Substitutions in a minibinder against a Deinococcus DUF4136 protein

A phenylalanine stands out from a helix of the target, a DUF4136 domain-containing protein from Deinococcus, its nonpolar ring flanked by charged side chains. A 69-residue minibinder is modelled against this surface.

Target sequence: MKHVLSLILALATFTPVSASRLPANLEPFGPDQVCVGRAEVQLRGQSDAKLTQAAQDVLNQLGVSLKLGKPGGSYTACPAWLSFQVTAGNEGSGGLVYAATLSLIAPGIQTKALENLQNESFDYDGNFEFVTLWSETGYDTAASVENLTFKLRAEVVSQMDAFSADWKKKH

Starting binder: MRKNLSPEEIVETAYERIKAAGGDPSDPRELADLALELAEENGPSEDEVFKAFLKFVLENGALDDFFRQ

Predicted starting complex, target first:
Amino acid sequence: MKHVLSLILALATFTPVSASRLPANLEPFGPDQVCVGRAEVQLRGQSDAKLTQAAQDVLNQLGVSLKLGKPGGSYTACPAWLSFQVTAGNEGSGGLVYAATLSLIAPGIQTKALENLQNESFDYDGNFEFVTLWSETGYDTAASVENLTFKLRAEVVSQMDAFSADWKKKH
Amino acid sequence: MRKNLSPEEIVETAYERIKAAGGDPSDPRELADLALELAEENGPSEDEVFKAFLKFVLENGALDDFFRQ
Repeated sequence: MKHVLSLILALATFTPVSASRLPANLEPFGPDQVCVGRAEVQLRGQSDAKLTQAAQDVLNQLGVSLKLGKPGGSYTACPAWLSFQVTAGNEGSGGLVYAATLSLIAPGIQTKALENLQNESFDYDGNFEFVTLWSETGYDTAASVENLTFKLRAEVVSQMDAFSADWKKKH
Repeated sequence: MRKNLSPEEIVETAYERIKAAGGDPSDPRELADLALELAEENGPSEDEVFKAFLKFVLENGALDDFFRQ
């Protein structure tokens, strides 16, 4: 009873309605300044090479079709990149559950607004690493690893569609 | 007994059913969810259906307005 209630509450708190989508953060970027980043899928606490490659292939394919910046560029060549991160594990009824997040990440940000924070040692290093500018998270169950593979690949498509919609709001 | 639908026919069937129900057939999540359901009933592998789904989405403009406008 306790574990069932906790699971239901956790799923409800991760619905897309409480979005980290921040369309205003997309406005400064031009079309080729958002690049394809990396996918990573963890299944039962371990990196899963097959699921990771399946998600990465879709992310790469969409990057080519949508004319995003070239994959594998340094952060100096691409000021931001799209990363796809998944945590999946066993559901109590024998299936799987996952949370999958597409994020626009900048490798570092410095601004004058951050130079005078209360911790003086921060001003010395002045650089926030891996700042998330925009994100979208999907949650669902899957009956099997094969079913999960389909759903994660579809999640990449759906979350890129959400990114495109927010992009169009600011361009 | 069942008609063997191709992966492409499964995706097209899902699109038409969403449209007929008054949904947004260009929504990739709705399309993928229904295409997966139909694949389970009609025989093509989930991998084949996903490939048809992605091709359909890219060819029919669900995402192509992203940077082309």

That ring is target F150, and it meets the binder's second and third helices. The binder's closing loop lies farther along, near target S164 and W167. All structures here are computed, and every effect on binding is a judgment drawn from a model's rating of the interface, not a measurement. Substitutions name binder positions, and each design is made from and compared with the incumbent, the best design so far.

The first design is L36I/E46Y. In the second helix, L36 rests on target F150 and K151; in the third, E46 lies against target E146 and F150 and hydrogen-bonds to the N147 backbone. The result is expected to be a weaker binder. Both new residues touch target N147 and F150, and Y46 also meets E146, but the K151 contact and the hydrogen bond are gone. Either loss could matter, and neither substitution can be blamed alone.

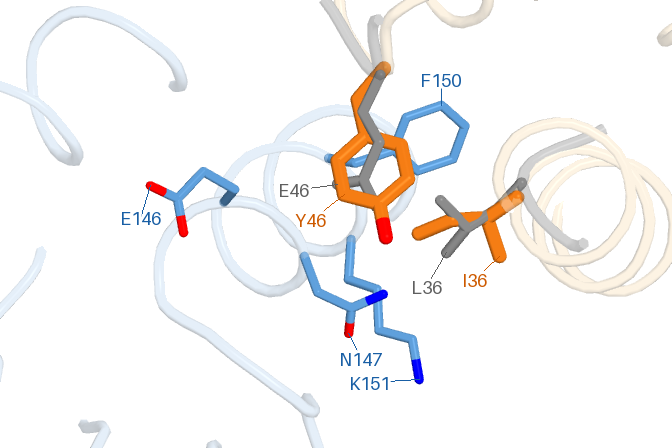
L36I/E46Y near target E146, N147, F150 and K151, with old side chains gray, new ones orange and target residues blue. In every panel, a dashed line is a polar contact in that particular model; the description keeps to bonds found in a majority of the models.

A32F/A62Y replaces alanines that only graze the target, A32 at F150 and A154, and A62 at D161. A far weaker binder is expected. The model cannot place it reliably, perhaps because one or both rings lack room.

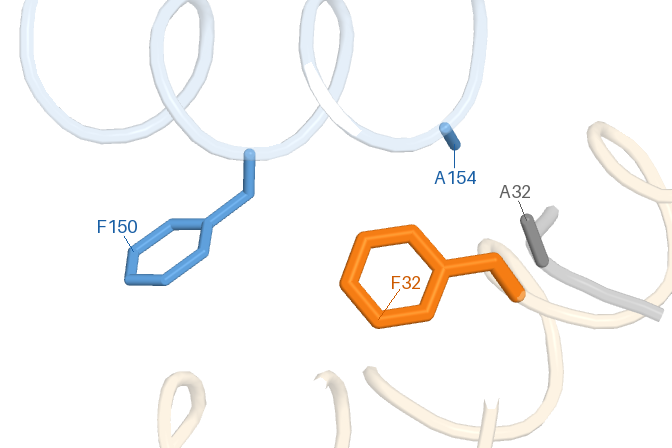
A32F beside target F150 and A154.

F66L changes a loop residue that leans on target S164. This design is expected to be a stronger binder and becomes the incumbent. The leucine keeps that contact, adds a backbone hydrogen bond to S164 and reaches the target's own L66, although binder F67 leaves target W167. The loop may simply settle better in this setting.

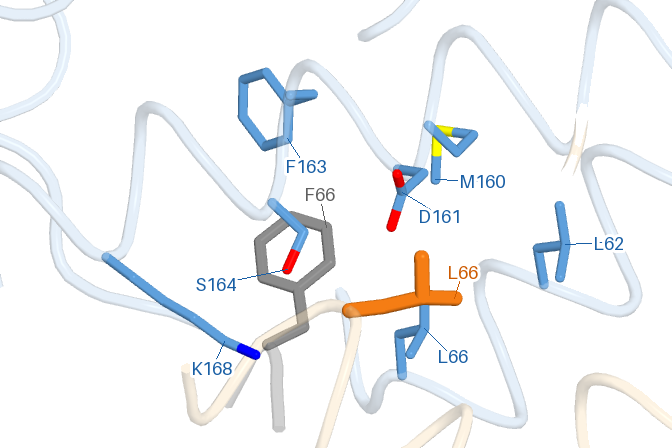
F66L among target L66, F163 and S164.

D65E lengthens a loop aspartate whose backbone hydrogen-bonds to target K168. Expected binding is about the same. Glutamate only brushes K168, while binder F67 regains target W167, possibly an even trade.

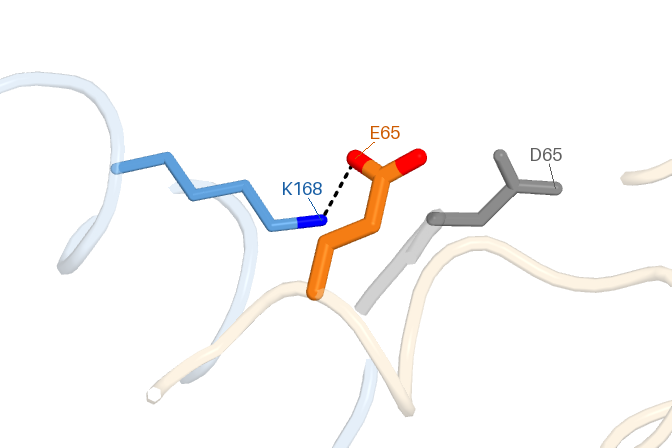
D65E near target K168, with the old binder laid onto the new pose.

F50L alters a third-helix residue nestled among target V58, F150, R153, A154 and V157. The design is expected to be a much weaker binder, and no dependable complex emerges. Leucine is also hydrophobic, so this pocket probably needs the size or flat face of the ring.

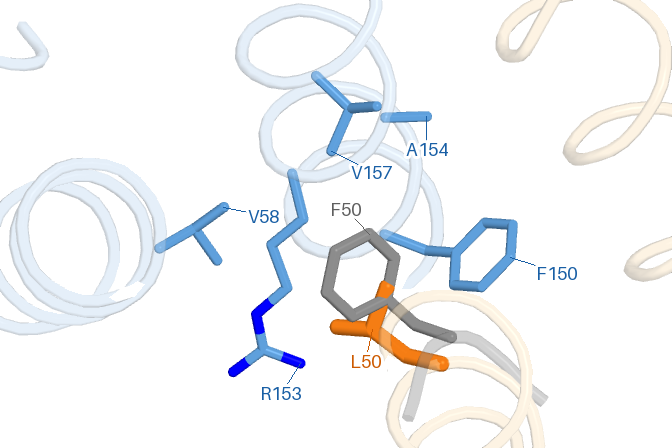
F50L among target V58, F150, R153, A154 and V157.

In D65E/L66H, the outgoing aspartate bonds through its backbone to target K168, and the leucine touches target L66 and S164. No real change in binding is expected. E65 has no lasting contact, while H66 lies along target S164, A165 and K168 and hydrogen-bonds to the backbone of S164 and A165. Polar contacts may offset the lost hydrophobic one.

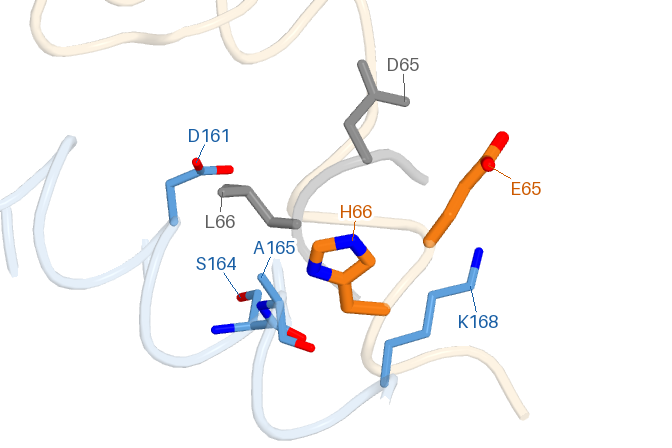
D65E/L66H near target S164, A165 and K168, with the old binder overlaid on the new pose.

L63W enlarges a loop residue that touches target L66. It is expected to give an equally strong binder. Tryptophan spreads over target L62, V157, M160 and D161 instead, so broader contact need not bring a predicted gain.

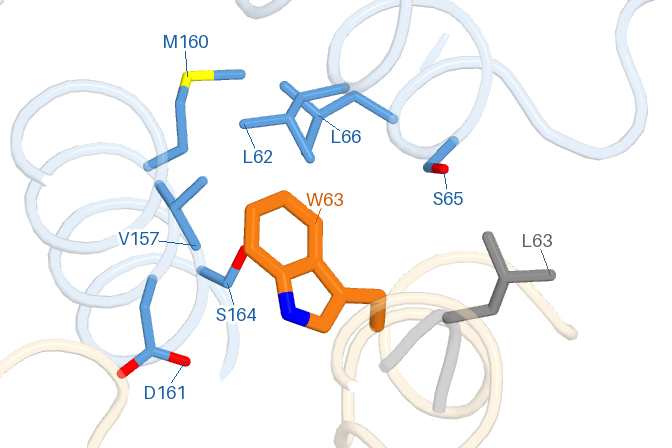
L63W among target L62, L66, V157, M160 and D161.

N42Q/E46L changes N42, which has no regular target partner, and E46, which sits against target E146 and F150 and bonds to the N147 backbone. A stronger binder is expected, and both substitutions join F66L in the incumbent. Q42 stays off the target, while L46 rests on E146 and F150. Relieving repulsion between two glutamates while still covering the ring is a plausible cause. However, E46L is never tested alone, and L36I/E46Y removes the same charge without benefit, so shape or the accompanying substitution may also count.

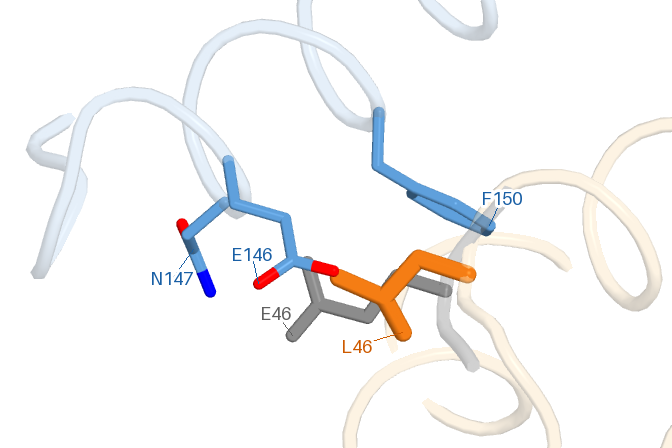
E46L beside target E146, N147 and F150.

L66F restores phenylalanine where leucine now touches target L66, L68, S164 and W167. The reversal is expected to bind about as well as the incumbent. The ring meets target F163, S164, W167 and K168, and the loop loses its salt bridges to target K67 and K168. Leucine's earlier advantage apparently depends on the rest of the binder.

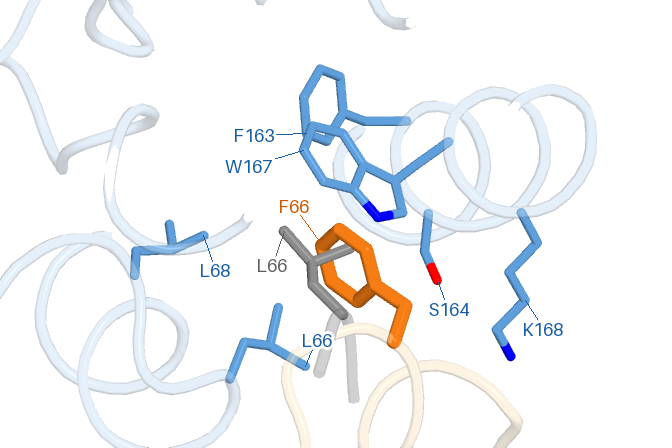
L66F among target L66, F163, S164 and W167.

F67I replaces a ring lying on target P31 and K67. Predicted binding holds level. Isoleucine keeps both partners, suggesting that they do not require an aromatic neighbor.

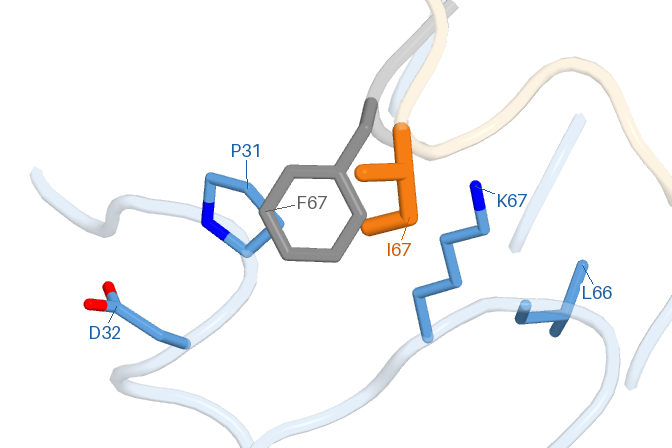
F67I beside target P31 and K67.

D33N neutralizes a second-helix aspartate close to target D140. Neither a stronger nor a weaker binder is expected. Asparagine just skims target D140 and K151, so any repulsion here is probably mild.

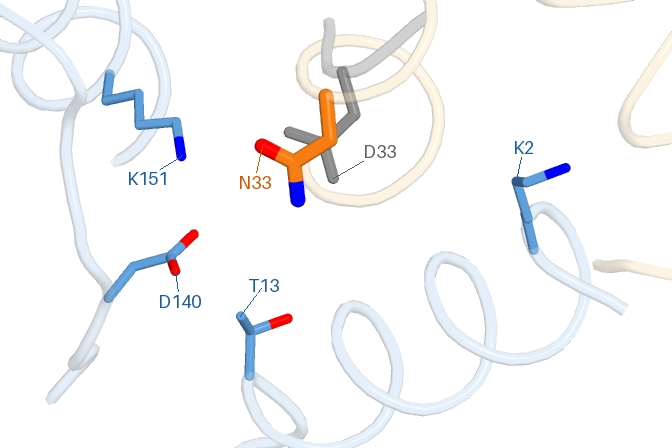
D33N near target D140 and K151.

L66W/F67I changes the leucine on target L66, L68, S164 and W167 and the phenylalanine on target P31 and K67. The pair is expected to leave binding much as it is. W66 keeps leucine's partners, adds target F163 and hydrogen-bonds to the backbone of target L66, while I67 moves to target S65. Losing the loop's salt bridges may cancel these gains.

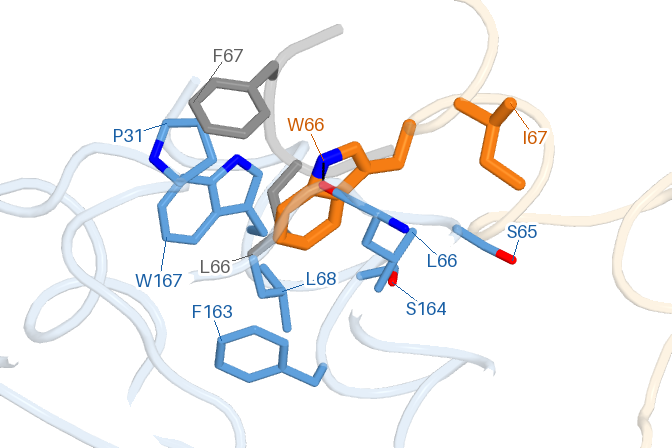
L66W/F67I near target S65, L66, F163 and W167, with the old binder overlaid on the new pose.

L36V/F53P alters both contacting helices, where L36 meets target F150 and K151, and F53 covers target A154 and V157. This is expected to be a far weaker binder, with no trustworthy placement. Proline removes the ring and lacks the backbone hydrogen a helix needs, making it the likelier cause, though the shorter valine may contribute.

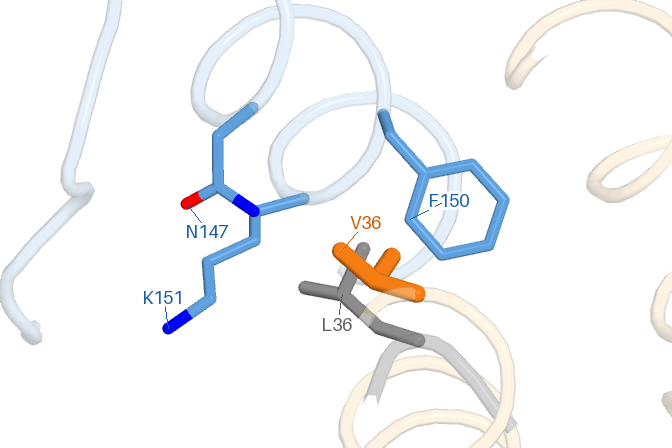
L36V beside target N147, F150 and K151.

K51E reverses the charge of a third-helix residue with no persistent target contact. The expectation is a comparable binder. E51 forms a salt bridge with target R153, but the loop's bridges to target K67 and K168 disappear, perhaps balancing it.

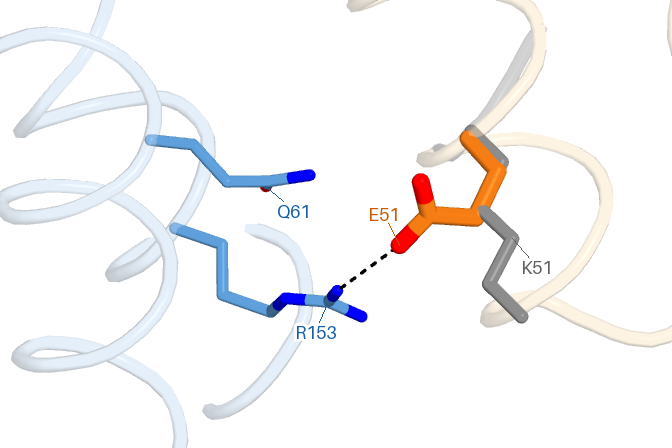
K51E near target Q61 and R153.

D47I replaces the third-helix aspartate that pairs with target R153. The design is expected to be a weaker binder. Isoleucine still touches the arginine but cannot complement its charge, which points to the lost salt bridge as the cause.

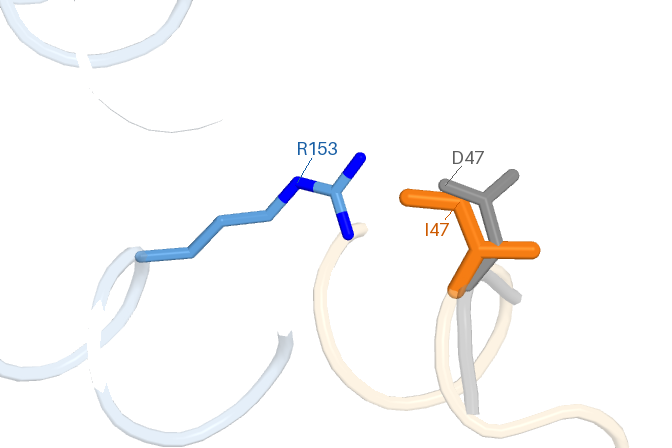
D47I beside target R153.

D65E returns on the present incumbent, where D65 lies against target K67 in a salt bridge. Binding is expected to stay similar. E65 pairs with target K168 instead, and binder D64 loses that partner, so the loop's charge pairs seem adaptable.

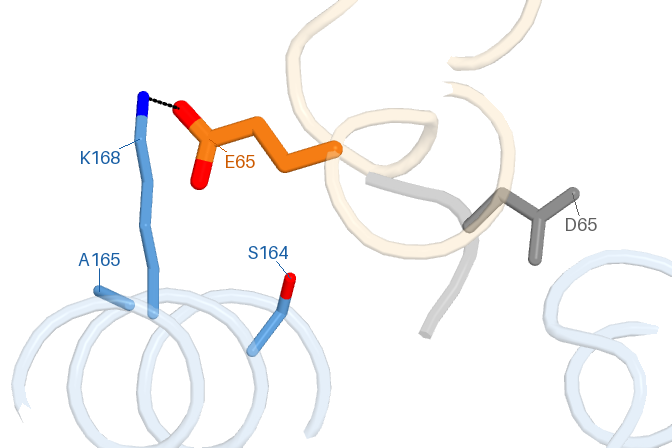
D65E near target S164, A165 and K168, with the old binder overlaid on the new pose.

D65E/L66F changes that same partner of target K67, along with the leucine on target L66, L68, S164 and W167. Again a binder of similar strength is expected. E65 makes no stable contact, and F66 touches target S164 and K168. The contacts do not explain why these losses are tolerated.

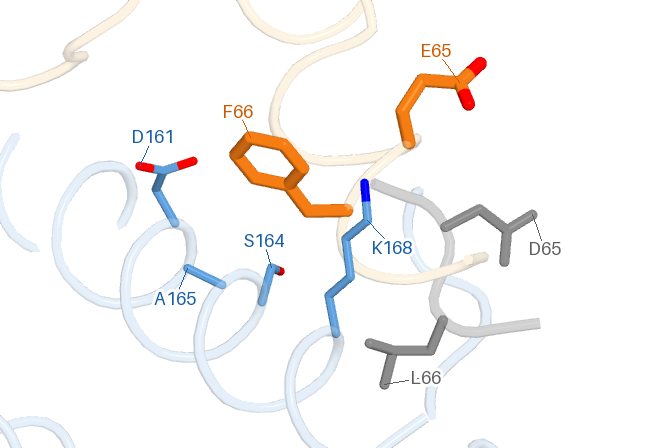
D65E/L66F near target S164 and K168, with the old binder overlaid on the new pose.

L66F/F67I replaces the same leucine and the neighboring ring on target P31 and K67. Expected binding is essentially unchanged. F66 keeps target S164 and W167, while I67 reaches target P31, L66, L68 and W167. The two positions appear able to share this hydrophobic patch.

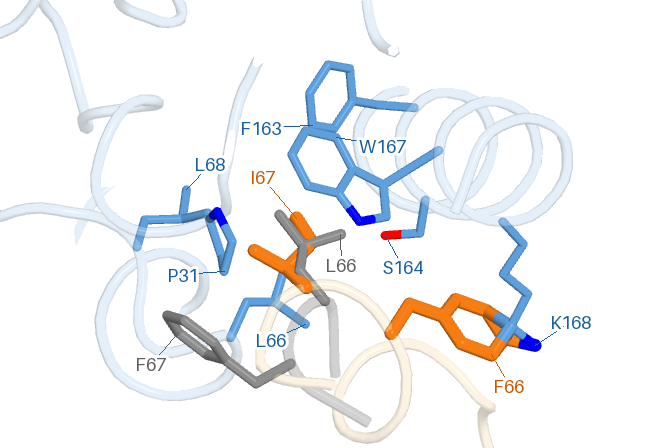
L66F/F67I among target P31, L66, L68, S164 and W167.

Q69F changes the binder's terminal residue, which lightly touches target H171. It is expected to be no stronger or weaker a binder. The ring finds no settled partner, probably because the chain end is mobile.

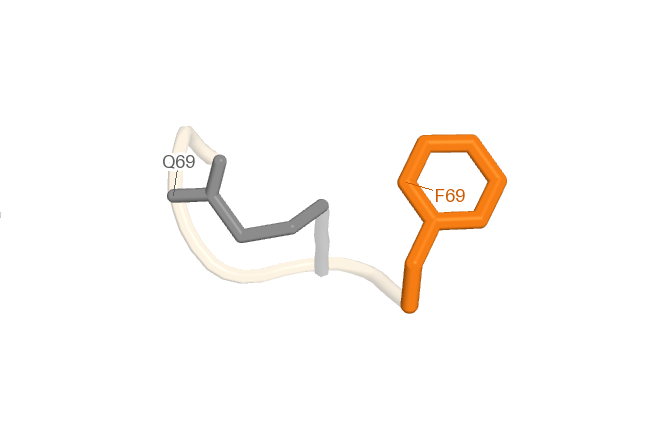
Q69F with the old binder overlaid on the new pose and no target residue near enough to draw.

The best design overall is N42Q/E46L/F66L, which has a confidently modelled interface and is expected to be a stronger binder than the start.

Final binder: MRKNLSPEEIVETAYERIKAAGGDPSDPRELADLALELAEEQGPSLDEVFKAFLKFVLENGALDDLFRQ

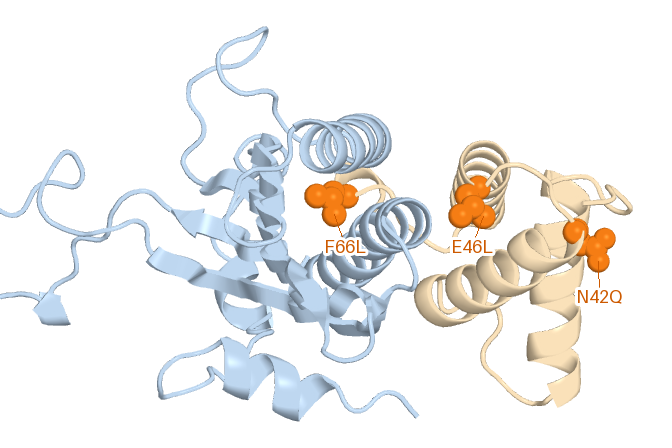
The final complex, with the target pale blue, the binder pale orange and side chains that differ from the start as orange spheres.

The predictions favor a hydrophobic helical face over target F150, A154 and V157. Binder F50 has the clearest support, since leucine cannot stand in for it. Binder L36, V49 and F53 complete that face, although V49 is never varied and the others change only in pairs. At its edge, the predictions favor an acidic residue at binder position 47 opposite target R153, and leucine at 46, tested together with Q42, beside target E146 and F150.

The binder's loop is more permissive. Leucine serves at position 66, but aromatic residues can match it, and the alternatives tried at 63, 65, 67 and 69 make little predicted difference. The changes to avoid are shrinking F50, making D47 hydrophobic, placing large rings at both 32 and 62, and combining a beta-branched residue at 36 with tyrosine at 46 or proline at 53.